# A nanobody against a Pseudomonas aeruginosa copper-binding protein

The surface this nanobody covered on a copper-binding protein from Pseudomonas aeruginosa was largely nonpolar: a tryptophan in a loop, methionines along the adjoining strand, and a turn of small residues, with an arginine supplying a positive charge. The structures and binding outcomes described here were all computed, not measured.

Target: MKTRYLYATLLLALTFGAQAETMPGMAMEDMQTQQAAATATAEGTVKAIAPDRASITVAHGAVPTLRWPPMTMRFKITPEQSHGLTVGDRVTFDFRVDAGAASIVAIRRQ

Starting nanobody: EVQLVESGGGLVQAGGSLRLSCVASGINIENELTAWYRQPPGNERDWVATIFLGLIAYADSVKGRFTVSRDNAKNTLYLQMNSLEPEDTATYYCWDNLHDIWGQGTLVTVSS

Modelled complex:
Amino acid sequence: MKTRYLYATLLLALTFGAQAETMPGMAMEDMQTQQAAATATAEGTVKAIAPDRASITVAHGAVPTLRWPPMTMRFKITPEQSHGLTVGDRVTFDFRVDAGAASIVAIRRQ
Amino acid sequence: EVQLVESGGGLVQAGGSLRLSCVASGINIENELTAWYRQPPGNERDWVATIFLGLIAYADSVKGRFTVSRDNAKNTLYLQMNSLEPEDTATYYCWDNLHDIWGQGTLVTVSS
């Protein structure tokens, strides 16, 4: 039902521990964090658009590459990217998650 | 109503430890992208750590010293801070992505 494992974990190990920070190998620092910032694609319905159009809330389907189940998330977006979007629109979008944020890379109405 | 409440801040000497808590209500944090941020005096808010599903990530400045964790039964997010340095002095905030809501913050002061 809710299967949201392995997407980032499969691609990345956890953070460096103190000992890992002194070793250049597996825990090459934030290679895995860098990988977690890779672009992924999802489809969904726009549920809300912030008044300043700097974020949108999307009820999206599964994201197989990240092994995310269907869920609703808030994504950062620019006014340019959000131009023409309205609540209720079906969208396909590319996004990334890094540094505590989820951001739209590209978005289009279906 | 969604609410986040941080606690556990205080005055500590360099090299010391503190554990911060963020109690959530109105949401189940197990399923939410949540994070710790901090705002040093006179500076902008900086990202510290994120936990979402099985994903945990840290800012480089805190790796190896800070650990984020979650107690789902208490609906509480934790930040264990060890080997504290004066540069860690800040107001620490808990944040929830979906609702874009912040707690009121808890002040951590690290004295040399």

Residues are numbered sequentially along each chain, not by an antibody scheme. In the starting model, the binder's CDR1 and CDR2 lay against target Trp68, Met71 and Met73, while CDR3 met the target strand from Thr72 to Arg74. Binder Trp47 and Thr50 sat at the target's Ala99–Gly100 turn. Each design was made from the incumbent, the best sequence up to that point.

## Design 1: N31T, T50I, L53E and L98R

Binder Asn31 had no steady partner, Thr50 hydrogen-bonded to the backbone of target Gly100, Leu53 rested on target Trp68, and Leu98 lay against target Thr72 and Met73. The design scored below the starting nanobody and could not be placed with confidence. Putting charges into nonpolar contacts while removing a hydrogen-bonding hydroxyl was plausibly costly, though no edit was isolated.

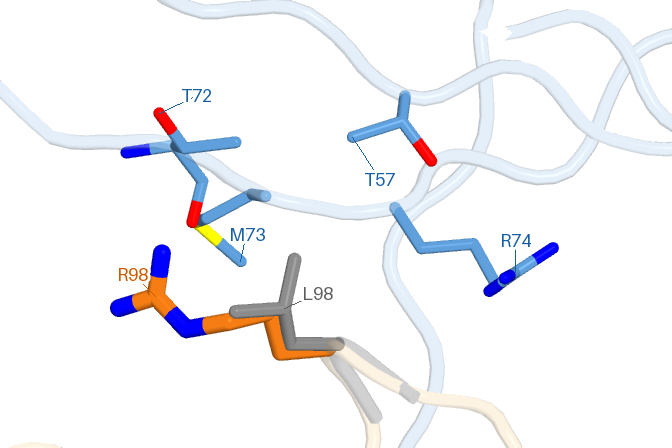
L98R laid onto the earlier pose, with the old side chain gray, the new one orange, and target Thr57, Thr72, Met73 and Arg74 blue. Each close-up shows one of several predicted models, with close polar atoms joined by dashes; the description keeps to bonds found in a majority of the models.

## Design 2: L33S, G54P, L55F and L98I

Binder Leu33 and Leu98 both touched target Met73, the latter also Thr72, while Gly54 and Leu55 made no consistent contact. The modelled interface deteriorated, and no reliable pose emerged. Poorer cover of Met73 or a proline constraining CDR2 could each have contributed.

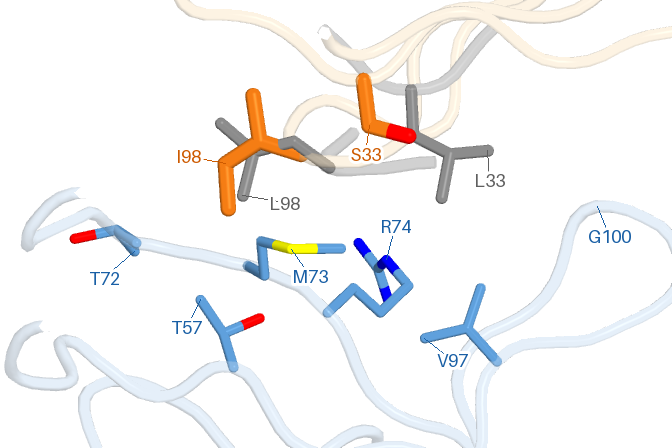
L98I and L33S, with target residues including Thr72, Met73 and Val97.

## Design 3: L98K

Lysine replaced the CDR3 leucine lying on target Thr72 and Met73. This edit scored below the incumbent, leaving the binder's placement uncertain. Lysine probably made a poor substitute because it brought a positive charge to a nonpolar contact beside target Arg74.

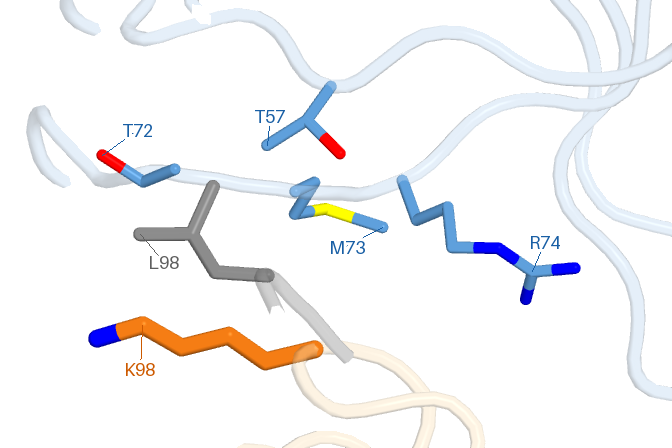
L98K beside target Thr57, Thr72, Met73 and Arg74.

## Design 4: N97S

Binder Asn97 leaned on target Arg74, hydrogen-bonding to it through its own backbone and also bonding to the arginine's backbone. With serine there, the modelled interface deteriorated. There was no dependable pose to inspect, but serine may have been too short to maintain that arrangement.

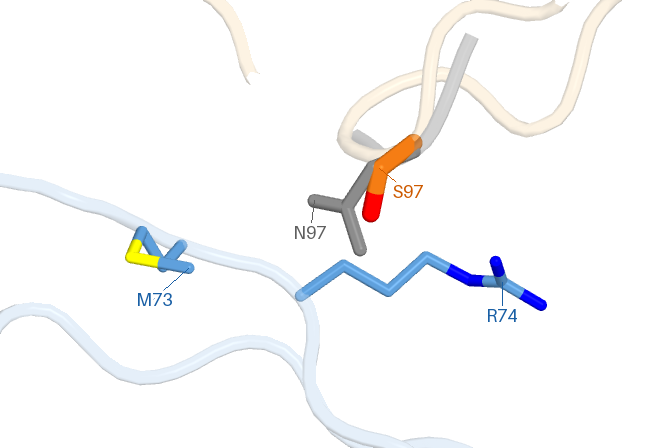
N97S with target Met73 and Arg74.

## Design 5: L98S

Binder Leu98, in contact with target Thr72 and Met73, became a small polar residue. The result scored below the incumbent and gave no convincing complex. Together with the lysine result, this suggested that the site needed nonpolar bulk, and that avoiding charge was not enough.

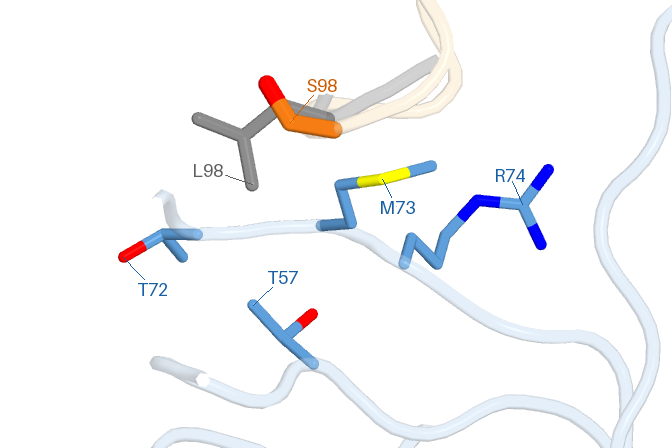
L98S near target Thr72, Met73 and Arg74.

## Design 6: W95Q

Trp95, at the base of the binder's CDR3, only grazed target Gly100. On changing it to glutamine, the modelled interface deteriorated and the pose became uncertain. So slight a contact does not explain the loss; the ring may have supported the binder's own loops.

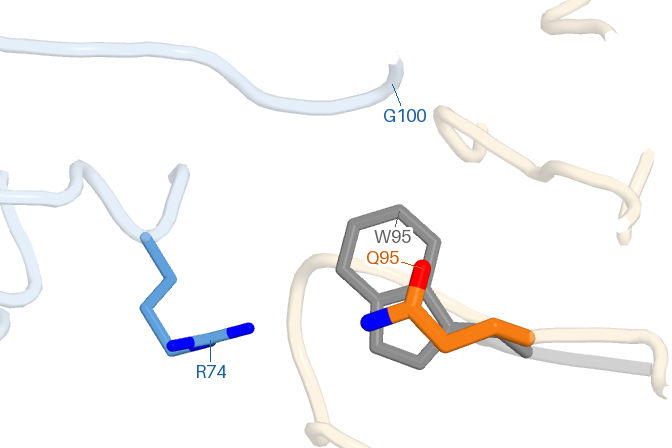
W95Q with target Arg74 and Gly100.

## Design 7: T50S

Binder Thr50 both nestled against target Gly100 and hydrogen-bonded to its backbone. Serine scored about level with the incumbent and was not kept. In a shifted pose the hydrogen bond survived without the packing, suggesting that threonine's methyl group added little.

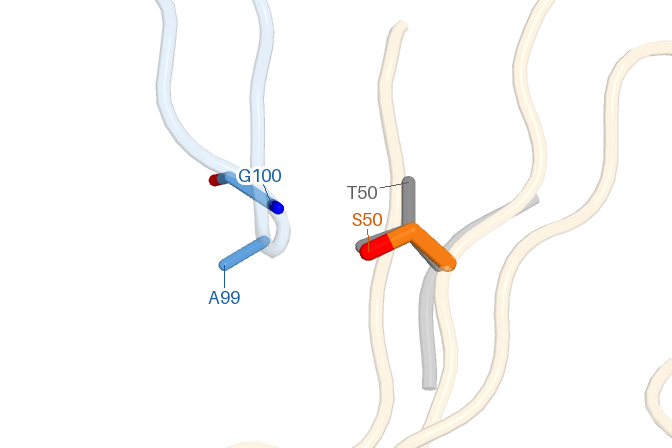
T50S beside target Ala99 and Gly100.

## Design 8: L53F

Leu53 in the binder's CDR2, which rested on target Trp68, became phenylalanine. The modelled interface improved, and this design replaced the starting nanobody as the incumbent. The pose shifted, with Phe53 reaching target Pro69 and Met71 as well as Trp68. A broad aromatic face suits tryptophan, proline and methionine, and probably covered this patch more fully.

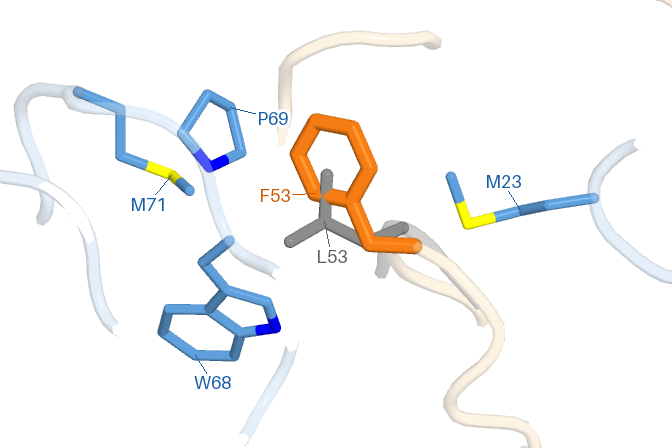
L53F with target Trp68, Pro69 and Met71, the old binder laid onto the new pose.

## Design 9: L33R and G54P

Binder Leu33 lay against target Met73, and Gly54 now brushed target Met31 and Gln32. The pair scored far below the incumbent, with no trustworthy pose. Arginine may have been hard to bury against methionine, or proline may have distorted CDR2; the two effects could not be separated.

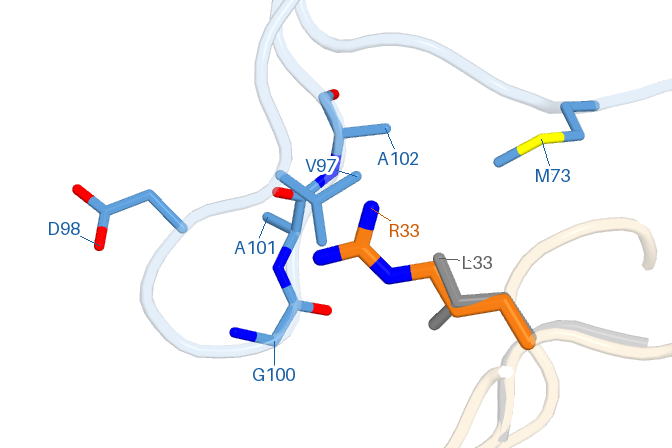
L33R laid onto the earlier pose, near target Met73, Val97, Asp98 and Gly100.

## Design 10: F52M

Binder Phe52 spanned target Trp68, Met71 and Met73. Methionine made no appreciable difference to the score, so the incumbent stayed. In the shifted pose Met52 kept Trp68 and Met73, while binder Phe53 lost its Met71 contact and gained a backbone hydrogen bond to Trp68. Position 52 apparently did not require a ring.

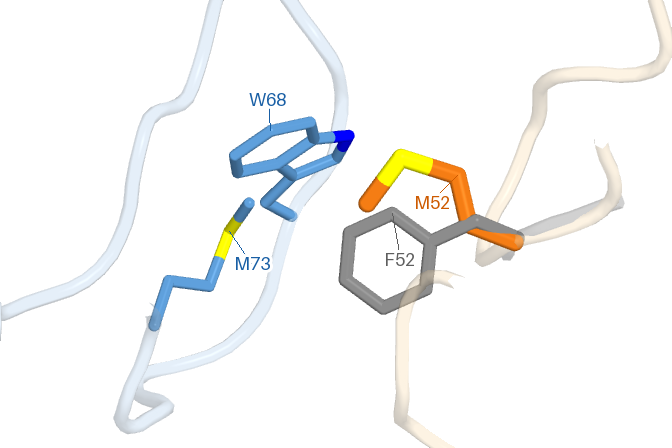
F52M with target Trp68 and Met73, the old binder laid onto the new pose.

## Design 11: L98Y and D100A

Both edits fell in CDR3, where Leu98 touched target Thr72 and Met73 and Asp100 lay against target Arg74. The modelled interface deteriorated sharply, and the binder found no well-defined position. Tyrosine may have been too bulky, and alanine removed a negative charge beside the arginine, but neither was tested alone.

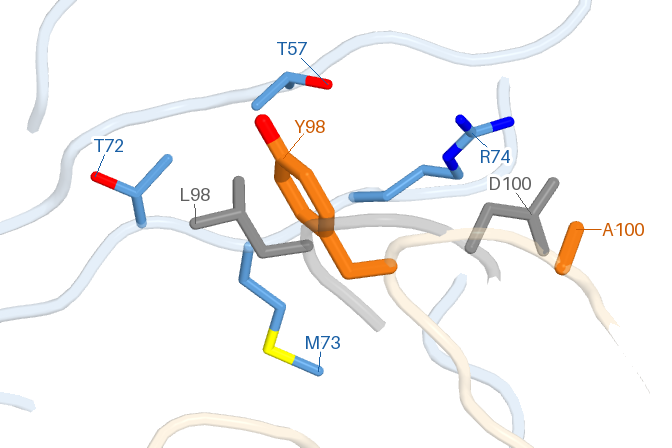
L98Y and D100A with target Thr72, Met73 and Arg74.

## Design 12: F52S and D100Y

Binder Phe52 contacted target Trp68, Met71 and Met73, and Asp100 contacted target Arg74. This combination scored below the incumbent. The pose moved, and Tyr100 still lay against Arg74, but Ser52 only skimmed Trp68 and Met71. Lost nonpolar contact, lost charge or both could have been responsible.

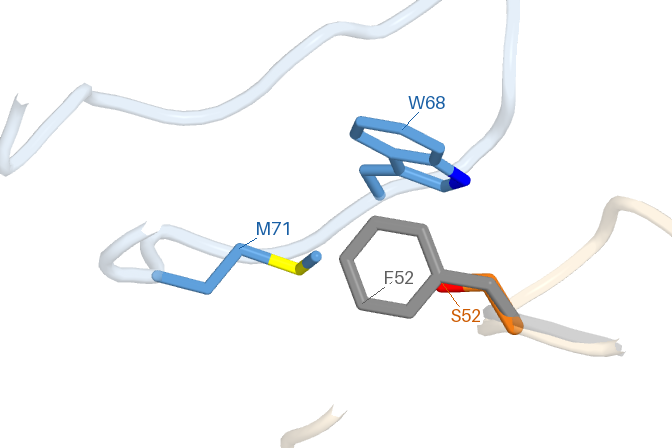
F52S with target Trp68 and Met71, the old binder laid onto the new pose.

## Design 13: F52V

Valine took the place of the binder ring that spanned target Trp68, Met71 and Met73. The design scored far above the incumbent and succeeded it, carrying L53F along. Val52 retained only Trp68, but the pose shifted and binder Leu33 gained target Val97. Those contacts alone hardly explain so large a gain. Perhaps a compact nonpolar residue let its neighbours settle better than the larger phenylalanine or methionine had.

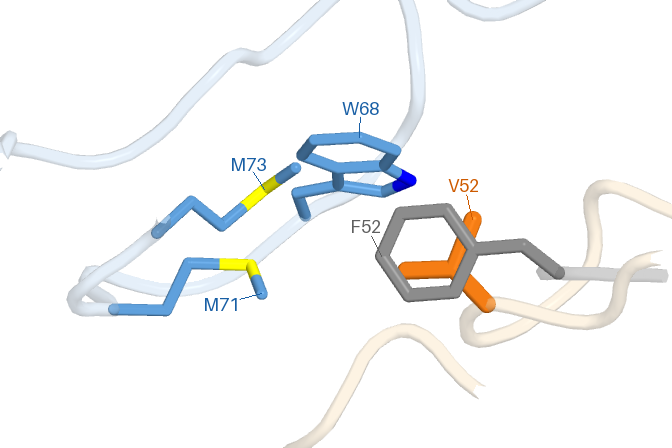
F52V with target Trp68, Met71 and Met73.

## Design 14: D100K

In the new incumbent, binder Asp100 lay against target Arg74 and formed a salt bridge with it. Reversing the charge made the modelled interface deteriorate markedly, and no credible pose remained. The likeliest reason was that an attractive pair had become a repulsive one.

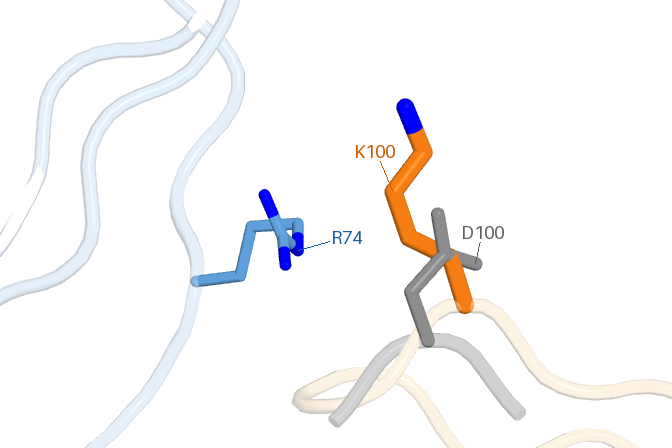
D100K beside target Arg74.

## Design 15: V52A and L98V

These edits shortened binder Val52, on target Trp68, and binder Leu98, on target Thr72 and Met73. The design scored far below the incumbent and could not be positioned reliably. Both side chains were still nonpolar, so one or both had presumably become too short to fill their sites.

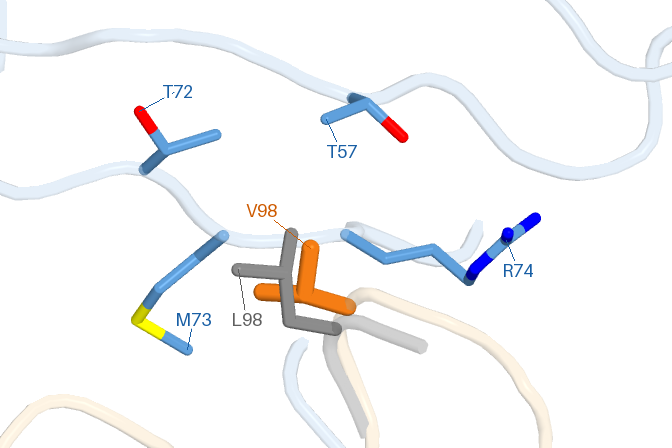
L98V near target Thr57, Thr72, Met73 and Arg74.

## Design 16: N31F and G54N

Binder Asn31 made only glancing contact with target Met71, and Gly54 had no steady partner in this incumbent. The modelled interface improved, and both edits were carried forward.

Phe31 settled on target Pro69 and Met71, while Asn54 hydrogen-bonded to target Trp68 and the backbone of Leu66. As the pose shifted, binder Val52 gained target Met73, binder Phe53 lost Met71, and binder Leu33 and Leu55 came off target Val97. The added aromatic packing and polar bonds presumably outweighed those losses, although each edit's share was unknown.

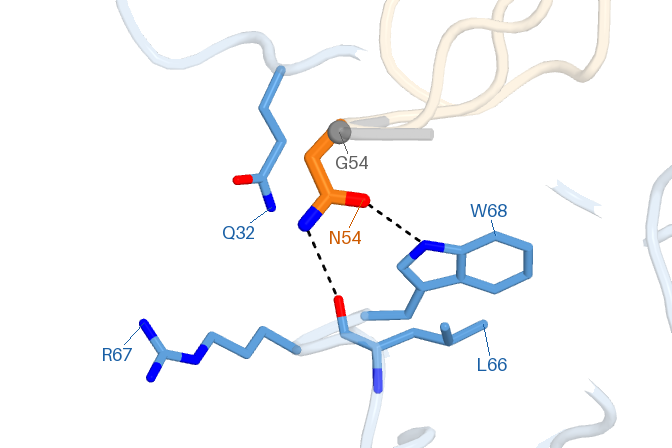
G54N with target Leu66, Arg67 and Trp68, the old binder laid onto the new pose.

## Design 17: N28D, E32S, T34I and A57L

Binder Asn28, Glu32 and Thr34 in CDR1 had no persistent target contacts, and Ala57 in CDR2 just reached target Gln34 and Ala36. This design scored above the incumbent, and all four edits were kept.

Leu57 lay against target Val97 and Asp98, while the edited CDR1 residues still lacked steady partners. The pose shifted, returning binder Leu55 to target Val97. Binder Trp47 and Thr50 both hydrogen-bonded to the backbone of target Ala99, with Thr50 giving up its bond to Gly100. Leucine's longer reach was the most visible explanation, but indirect effects from CDR1 could not be excluded.

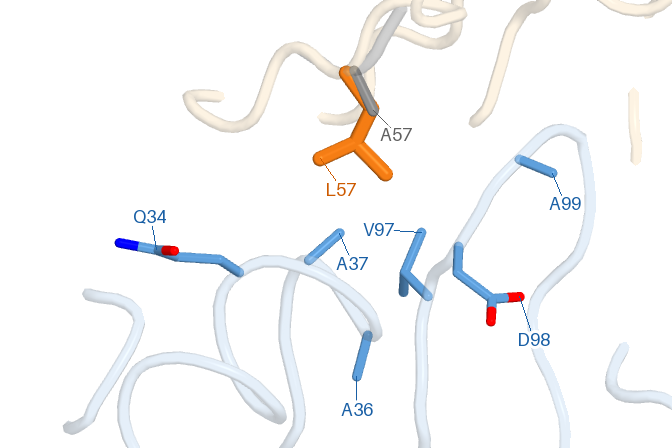
A57L with target residues including Gln34, Ala36, Val97 and Asp98.

## The final nanobody: N28D, N31F, E32S, T34I, F52V, L53F, G54N and A57L

Design 17 was the best overall. It scored far above the starting nanobody, and its interface was predicted with confidence.

Final sequence: EVQLVESGGGLVQAGGSLRLSCVASGIDIEFSLIAWYRQPPGNERDWVATIVFNLILYADSVKGRFTVSRDNAKNTLYLQMNSLEPEDTATYYCWDNLHDIWGQGTLVTVSS

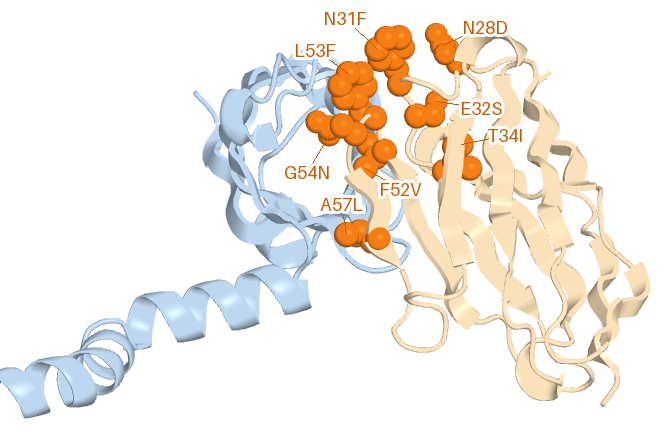
The whole final complex, with the target pale blue, the binder pale orange, and side chains that differ from the start as orange spheres.

## What this target wants from a binder

The predictions favored a closely fitted nonpolar cover over target Trp68, Pro69, Met71 and Met73. In the final model, binder Phe31 and Phe53 supplied aromatic faces, Leu33 lay on Met73, and Val52 touched both Trp68 and Met73. At position 52, valine did much better than phenylalanine or methionine, while serine and alanine appeared only in combinations that lost ground.

Around that patch, the best model placed binder Leu55 and Leu57 against target Val97 and used hydrogen bonds to the target's backbone, from binder Asn54 to Leu66 and from binder Trp47 and Thr50 to Ala99. A small hydroxyl-bearing residue seemed sufficient at position 50.

Along the target strand from Thr72 to Arg74, the predictions favored the original CDR3: Asn97 for hydrogen bonds, Leu98 for nonpolar packing and Asp100 for a salt bridge, with Trp95 retained. They argued against lysine or serine at binder position 98, serine at 97 and a positive charge at 100. Other replacements of Leu98, polar or charged residues at 33 and proline at 54 also deserve caution, though each was seen only alongside other edits.